Side-chain preferences of a minibinder against a very short patch repair endonuclease

A tryptophan on a strand, set among largely charged helical residues, was the most distinctive feature of the site examined here. It belonged to the very short patch repair endonuclease of Coriobacteriia, and the sequence used may represent a single domain.

Target sequence: MTSKAPHFENVSPAVHKSMTSNKGKNTKPELLVRKRLREDGLLGYRVHWKVPGHPDVAWPGKKVAIFVHGCFWHRCPHCQLPVPKTNQEYWIPKFERNVERDRENIAKLESDGWRVHVIWECELKKKNVEATFDTLLPELHKELGK

The binder had 68 residues and met the target with two helices.

Starting sequence: PLTTEEVDRLDERWREFVRETLRRIREAGGGEEQRAGEKALTFLNWDMRTAIRQLRVEAVAAEKAAAQ

Co-folded model of the target and the binder:
């Protein structure tokens, strides 16, 4: 055995379970994005639609998808979060696999004619959120014909 | 900074390039070499989409400032 799963001490049971067992459905960032879409009249989307990567938001008829990515798990290019210094034999292959899978899923969607948007958790922080939607919402209106 | 129209044009040209290139690679075949090429292109596409997104943020901000 070349590595073992990290021991997640000093976290609440709910947080620990989220970190080890779930894909993070309906996270705070996801709910924020969906709220802003509704406020801007961009309705009729599906959540966690069954196409490569199960995008958090999709309009399948228009082939538009949004992924809302946690910066740590999906290795955000903006944050450049460090890999945990302990248990790197576990973390490095796991992050490499996650990154590879993310890029492959997007390529599959795009080859099938999808328009794909990736929104990072850090882009939804208070400092950044208005700039993020200032760019995202006009693109979506154009793509959705609204 | 680029205008939003210039960023839109760049984005559309890039998306067309990636889609066509992936189509051509898949039609040519080649097994493992085909998958390596597709993987390389998916990583380049990721970086380019990140760059285009940054350019769009800058374009939008500049246009808002000019409307002041």

All structures and effects on binding described here came from computation, and none was measured. At each step, a script made one or more replacements in the incumbent, the best design up to that point.

Consider first L22M, in the binder's first helix, where the leucine only grazed target A107. Relative to the starting design, predicted affinity was raised, and the variant became the incumbent. The methionine found no stable partner. Elsewhere, binder W46 gained contact with target D102, while binder R26 and K39 lost contacts with target S111 and E100, respectively. These shifts did not readily explain the gain.

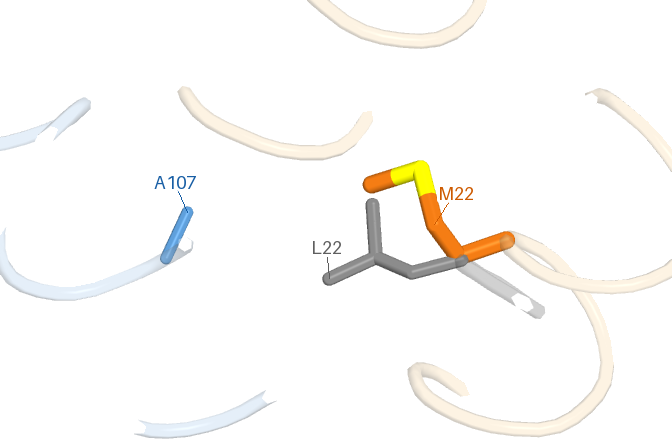
L22M near target A107, with the old side chain in gray, the new one in orange and target residues in blue. Here and below, any dashes link polar atoms that lie close in one sampled model; a bond that most other predictions lack is treated as absent in the text.

The second step, F43D, replaced a phenylalanine of the second helix that lay against target R103. Compared with the incumbent, it produced tighter predicted binding and was kept. The aspartate formed a salt bridge with R103, and binder R49 came to rest on target I106. A carboxylate probably complemented the positively charged arginine better than the ring had.

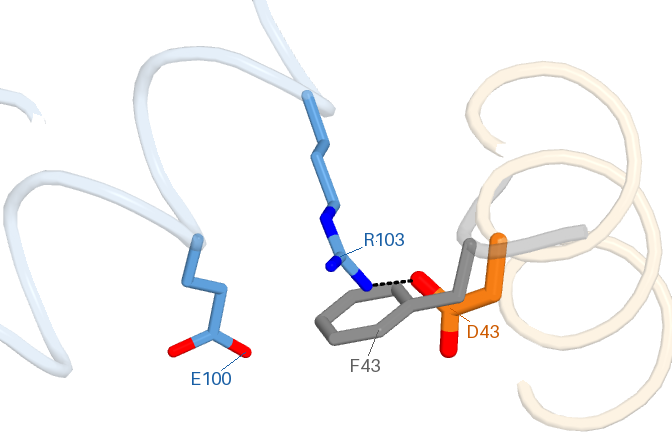
F43D with target E100 and R103.

Next, T42W enlarged a threonine that touched target R103 and A107. It left the binder's modelled hold about as it was, and the incumbent stood. The tryptophan retained both contacts and also reached target E104, which suggested that this surface had room for bulk but offered little reward for it.

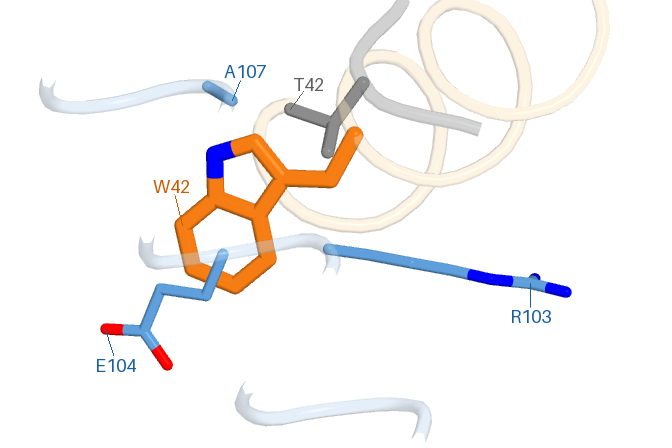
T42W with target R103, E104 and A107.

Farther along the second helix, R53M removed an arginine that formed a salt bridge with target E123. In terms of predicted binding, this was a setback, and it was not retained. The methionine merely brushed target T135, so the lost charge pair apparently went uncompensated.

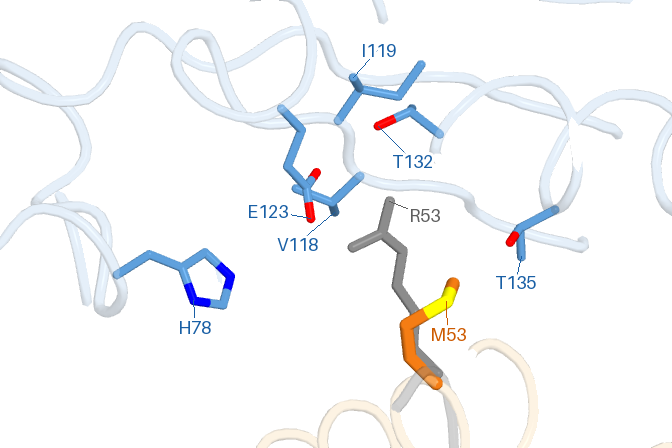
R53M with target residues including V118, E123 and T135.

The fifth step, R49Y, replaced an arginine that lay on target I106, paired with E110 and hydrogen-bonded to the backbone of V116. For this replacement, computed binding was far lower than the incumbent's, and the arginine stayed. The variant could not be placed reliably on the target. Losing the arginine's polar contacts may have been costly, at least in this version of the binder.

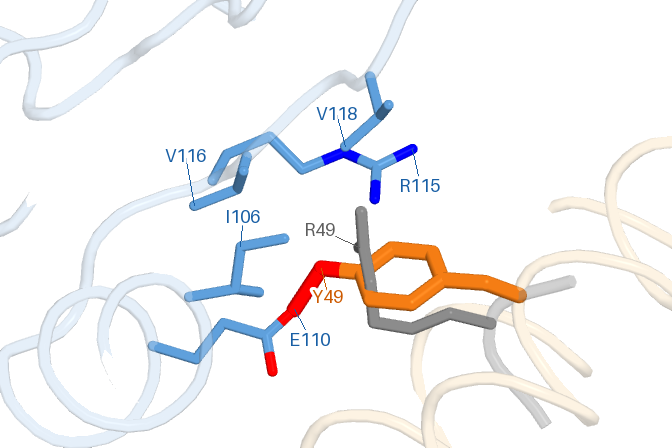
R49Y with target residues including I106, E110 and V116.

R53I put a branched hydrophobic residue in place of the arginine paired with target E123. The predicted verdict was greatly reduced binding, and the incumbent remained. No dependable model of the complex emerged, but isoleucine, like methionine, lacks a charge to offer the glutamate, which plausibly contributed to both losses.

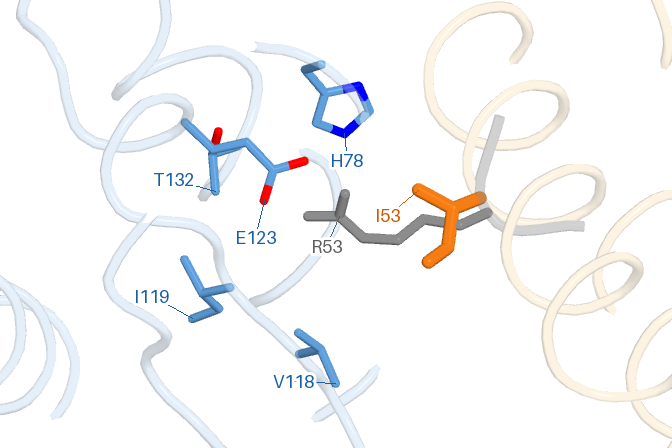
R53I with target residues including V118, I119 and E123.

Consider next R53K and V60Y together, replacing that same arginine and a second-helix valine that rested on target D134. Relative to the incumbent, predicted affinity was raised substantially, and both were carried forward. The lysine kept the salt bridge with target E123 and hydrogen-bonded to the backbone of V118. The tyrosine lay across target T135, P138 and E139 and formed a hydrogen bond with E139. Its broader footprint and the lysine's fit could each have helped, and this step did not separate them.

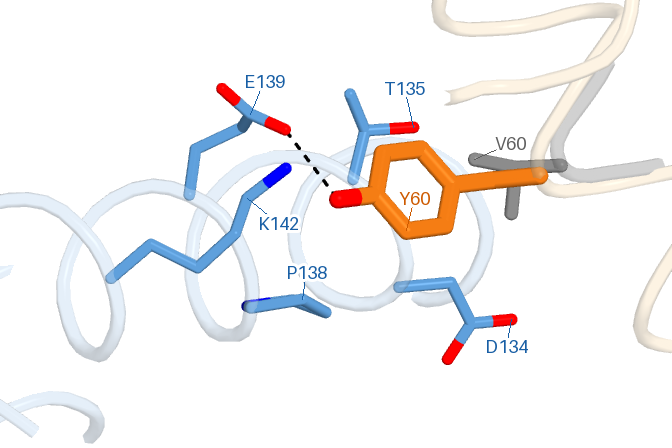
V60Y with target D134, T135, P138, E139 and K142.

Y60F then removed only the hydroxyl from the tyrosine covering target T135, P138 and E139. Compared with the new incumbent, it produced much looser predicted binding and was discarded. Although the bound arrangement was uncertain, so large an effect from so small a change implied that the hydroxyl mattered, probably through its bond to E139.

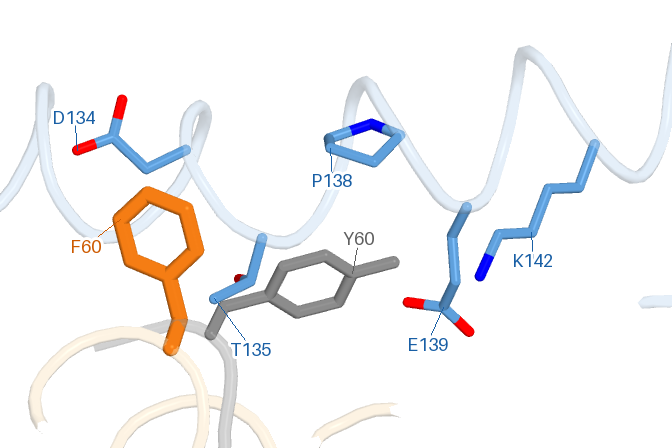
Y60F with target D134, T135, P138, E139 and K142.

The ninth step combined R56E with Y60R. Both original residues touched target T135 and E139, the arginine forming a salt bridge with E139 and the tyrosine a hydrogen bond. The pair left the binder's expected hold far looser than the incumbent's and was dropped. The new contacts could not be established. A glutamate at position 56 might have repelled E139, although losing the tyrosine could have sufficed.

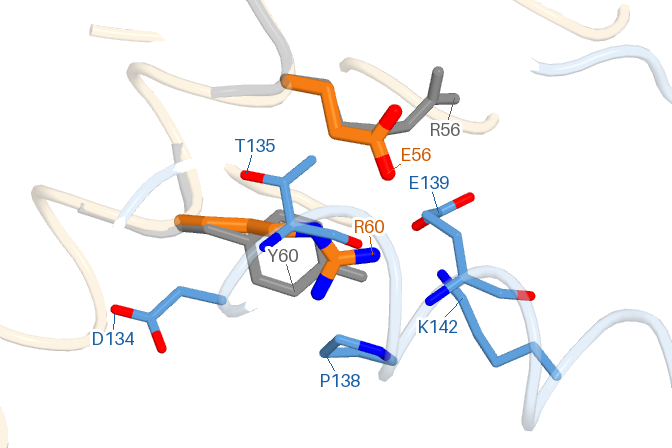
R56E and Y60R, overlaid on the earlier design's pose, near target T135, P138 and E139.

E12Y and V57N altered a first-helix glutamate paired with target R115 and a second-helix valine touching target T135. In terms of computed binding, this was a large loss, and the incumbent was unchanged. No trustworthy placement was obtained, so the cost could have come from the missing salt bridge, the missing nonpolar contact or both.

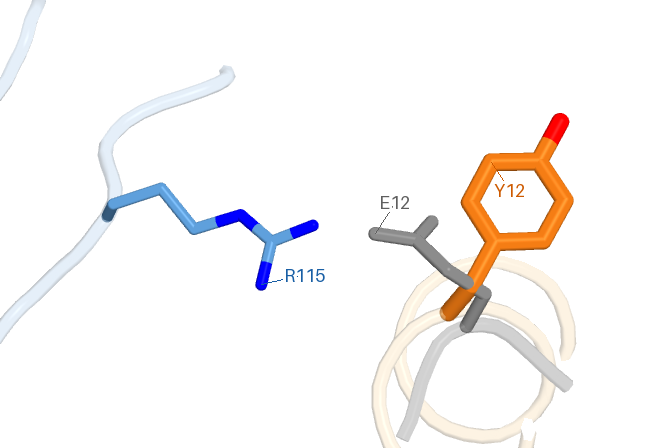
E12Y, overlaid on the earlier design's pose, near target R115.

The next step joined R15K to Y60F. The arginine had paired with target E110 while lying against the like-charged R115, and the tyrosine had bonded to target E139. For this pair, predicted binding was far lower, and neither replacement was kept. The geometry was unresolved, and because Y60F alone had caused a large loss, little could be inferred about the lysine.

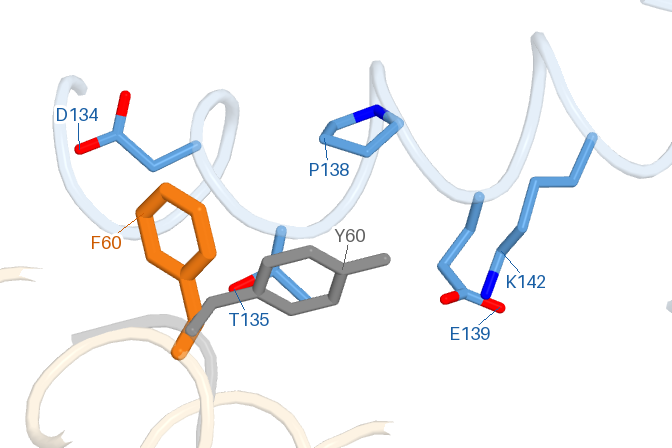
Y60F, overlaid on the earlier design's pose, near target T135, P138 and E139.

D8Q and W46D replaced an aspartate that paired with target K142 close to E139, and a tryptophan that rested against target D102, R103, I106 and W120. The computed verdict was sharply reduced binding, so the incumbent stood. The variant had no reliable bound position. Exchanging a large ring for a small acid beside I106 and W120 seemed the likelier cause, though D8Q was not tested separately.

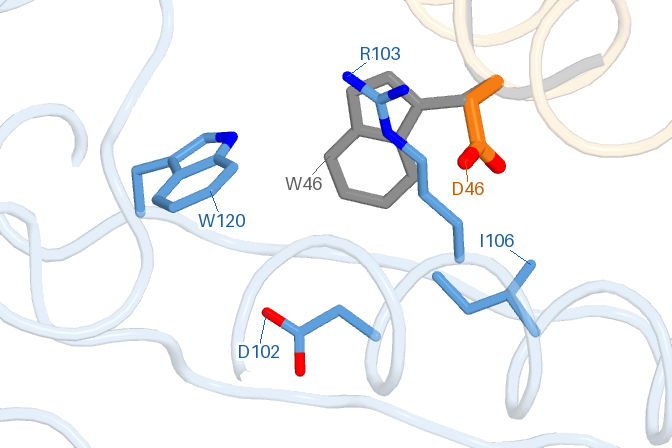
W46D, overlaid on the earlier design's pose, near target D102, R103, I106 and W120.

Consider N45H with Y60W, which replaced residues hydrogen-bonded to target E110 and E139, respectively. Relative to the incumbent, predicted affinity was greatly lowered, and the pair was rejected. The histidine preserved the bond to E110, but the tryptophan touched only target P138. Contacts also shifted elsewhere, including loss of the salt bridge between binder E12 and target R115. The result was consistent with a specific need for tyrosine at position 60, without excluding an effect of N45H.

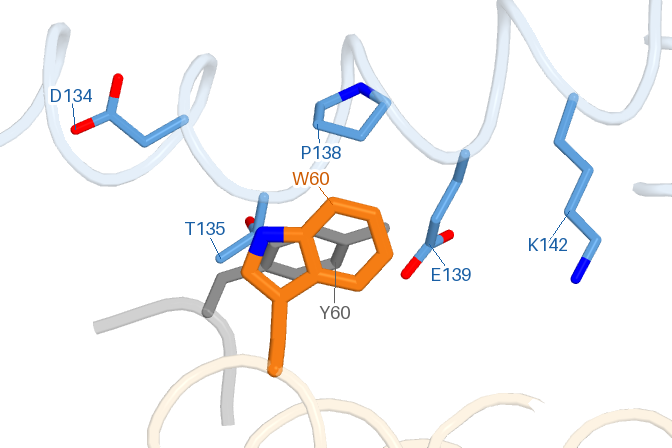
Y60W with target D134, T135, P138, E139 and K142.

T42A and D43N changed the threonine touching target R103 and A107 and the aspartate paired with R103. Together they produced predicted binding roughly equivalent to that of the incumbent, which was retained. The alanine contacted target R103 and E104, the asparagine hydrogen-bonded to R103, and binder K39 gained a salt bridge with target E100. These interactions may have offset the lost charge pair.

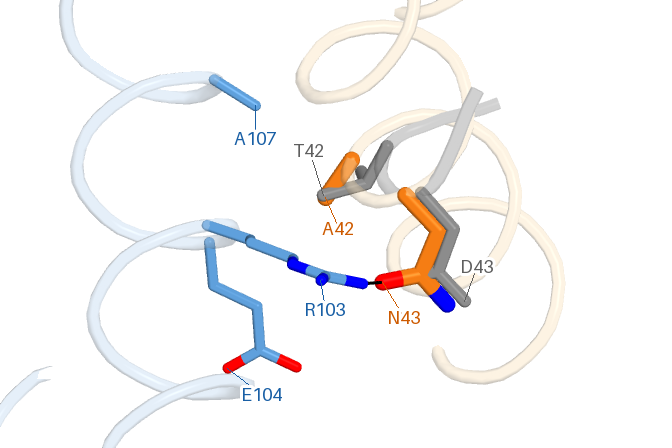
T42A and D43N with target R103, E104 and A107.

W14R, at a first-helix tryptophan with no lasting target contact, was then combined with T42A, at the threonine beside target R103 and A107. The pair left the binder's modelled hold tighter and was adopted. The arginine formed a salt bridge with target E110, and the alanine again met R103 and E104. Binder V18 and R19 settled against target S111, and binder M22 against A107, while binder E12 and R15 lost their salt bridges and V57 its contact with target T135. A reseating of the first helix may have explained the gain, but neither replacement was tested alone.

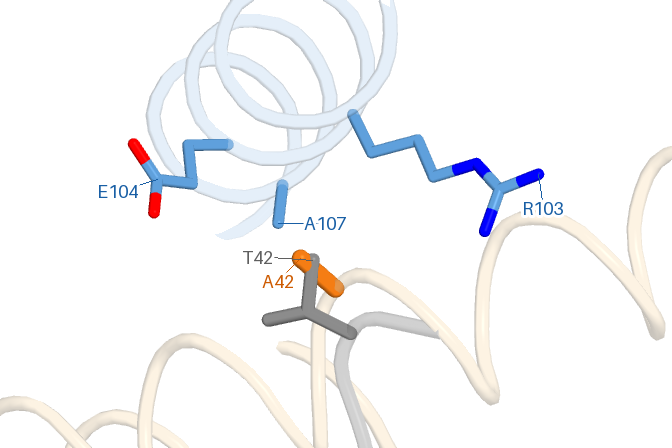
T42A with target R103, E104 and A107.

W46Y and R49F replaced the tryptophan lying on target R103, I106 and W120 and the arginine engaging target I106, E110 and V116. In terms of predicted binding, this was neither a clear gain nor a clear loss, and the incumbent remained. The tyrosine kept contact with R103 and I106, while the phenylalanine covered I106, V116 and V118. Given the earlier result for R49Y, tolerance of a ring here may have depended on the absent hydroxyl, the smaller neighbor at position 46, or binder R14 now pairing with E110.

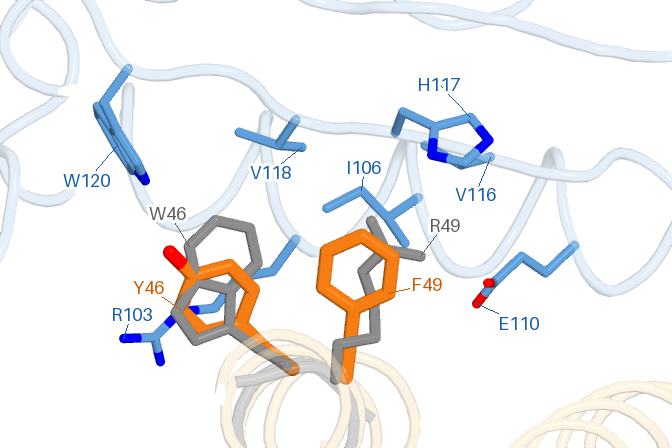
W46Y and R49F with target residues including R103, I106, E110, V116, V118 and W120.

The best design overall therefore came from the fifteenth step and carried W14R, L22M, T42A, F43D, R53K and V60Y. It was predicted to bind far better than the starting design, with a confidently modelled interface.

Final sequence: PLTTEEVDRLDERRREFVRETMRRIREAGGGEEQRAGEKALADLNWDMRTAIKQLRVEAYAAEKAAAQ

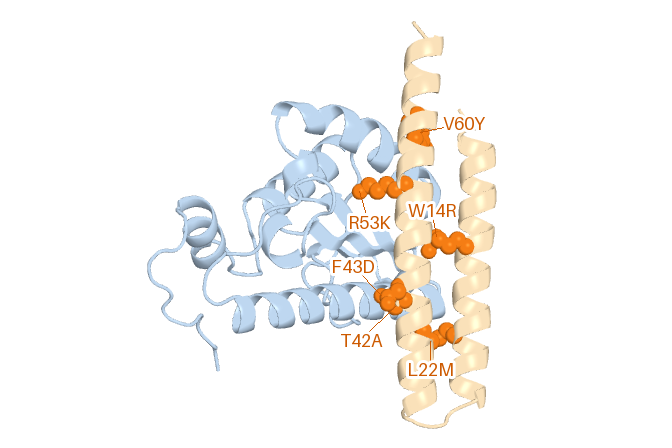
The whole final complex, with the target in pale blue, the binder in pale orange and side chains that differ from the start as orange spheres.

Taken together, the predictions favored an interface carried mainly by the binder's second helix. They preferred tyrosine at position 60 against target T135, P138 and E139, a positive side chain at 53 for target E123, and an acidic or polar one at 43 for target R103. The better designs had an aromatic ring at 46 beside target I106 and arginine at 49, although phenylalanine at 49 served about as well in one combination. Position 42 tolerated both small and large residues. On the first helix, the favored design had methionine at 22 and an arginine at 14 facing target E110. The predictions argued against hydrophobic residues at 53, tyrosine introduced alone at 49 and loss of the hydroxyl at 60, and, less certainly because the replacements came in pairs, against acids at 46 or 56.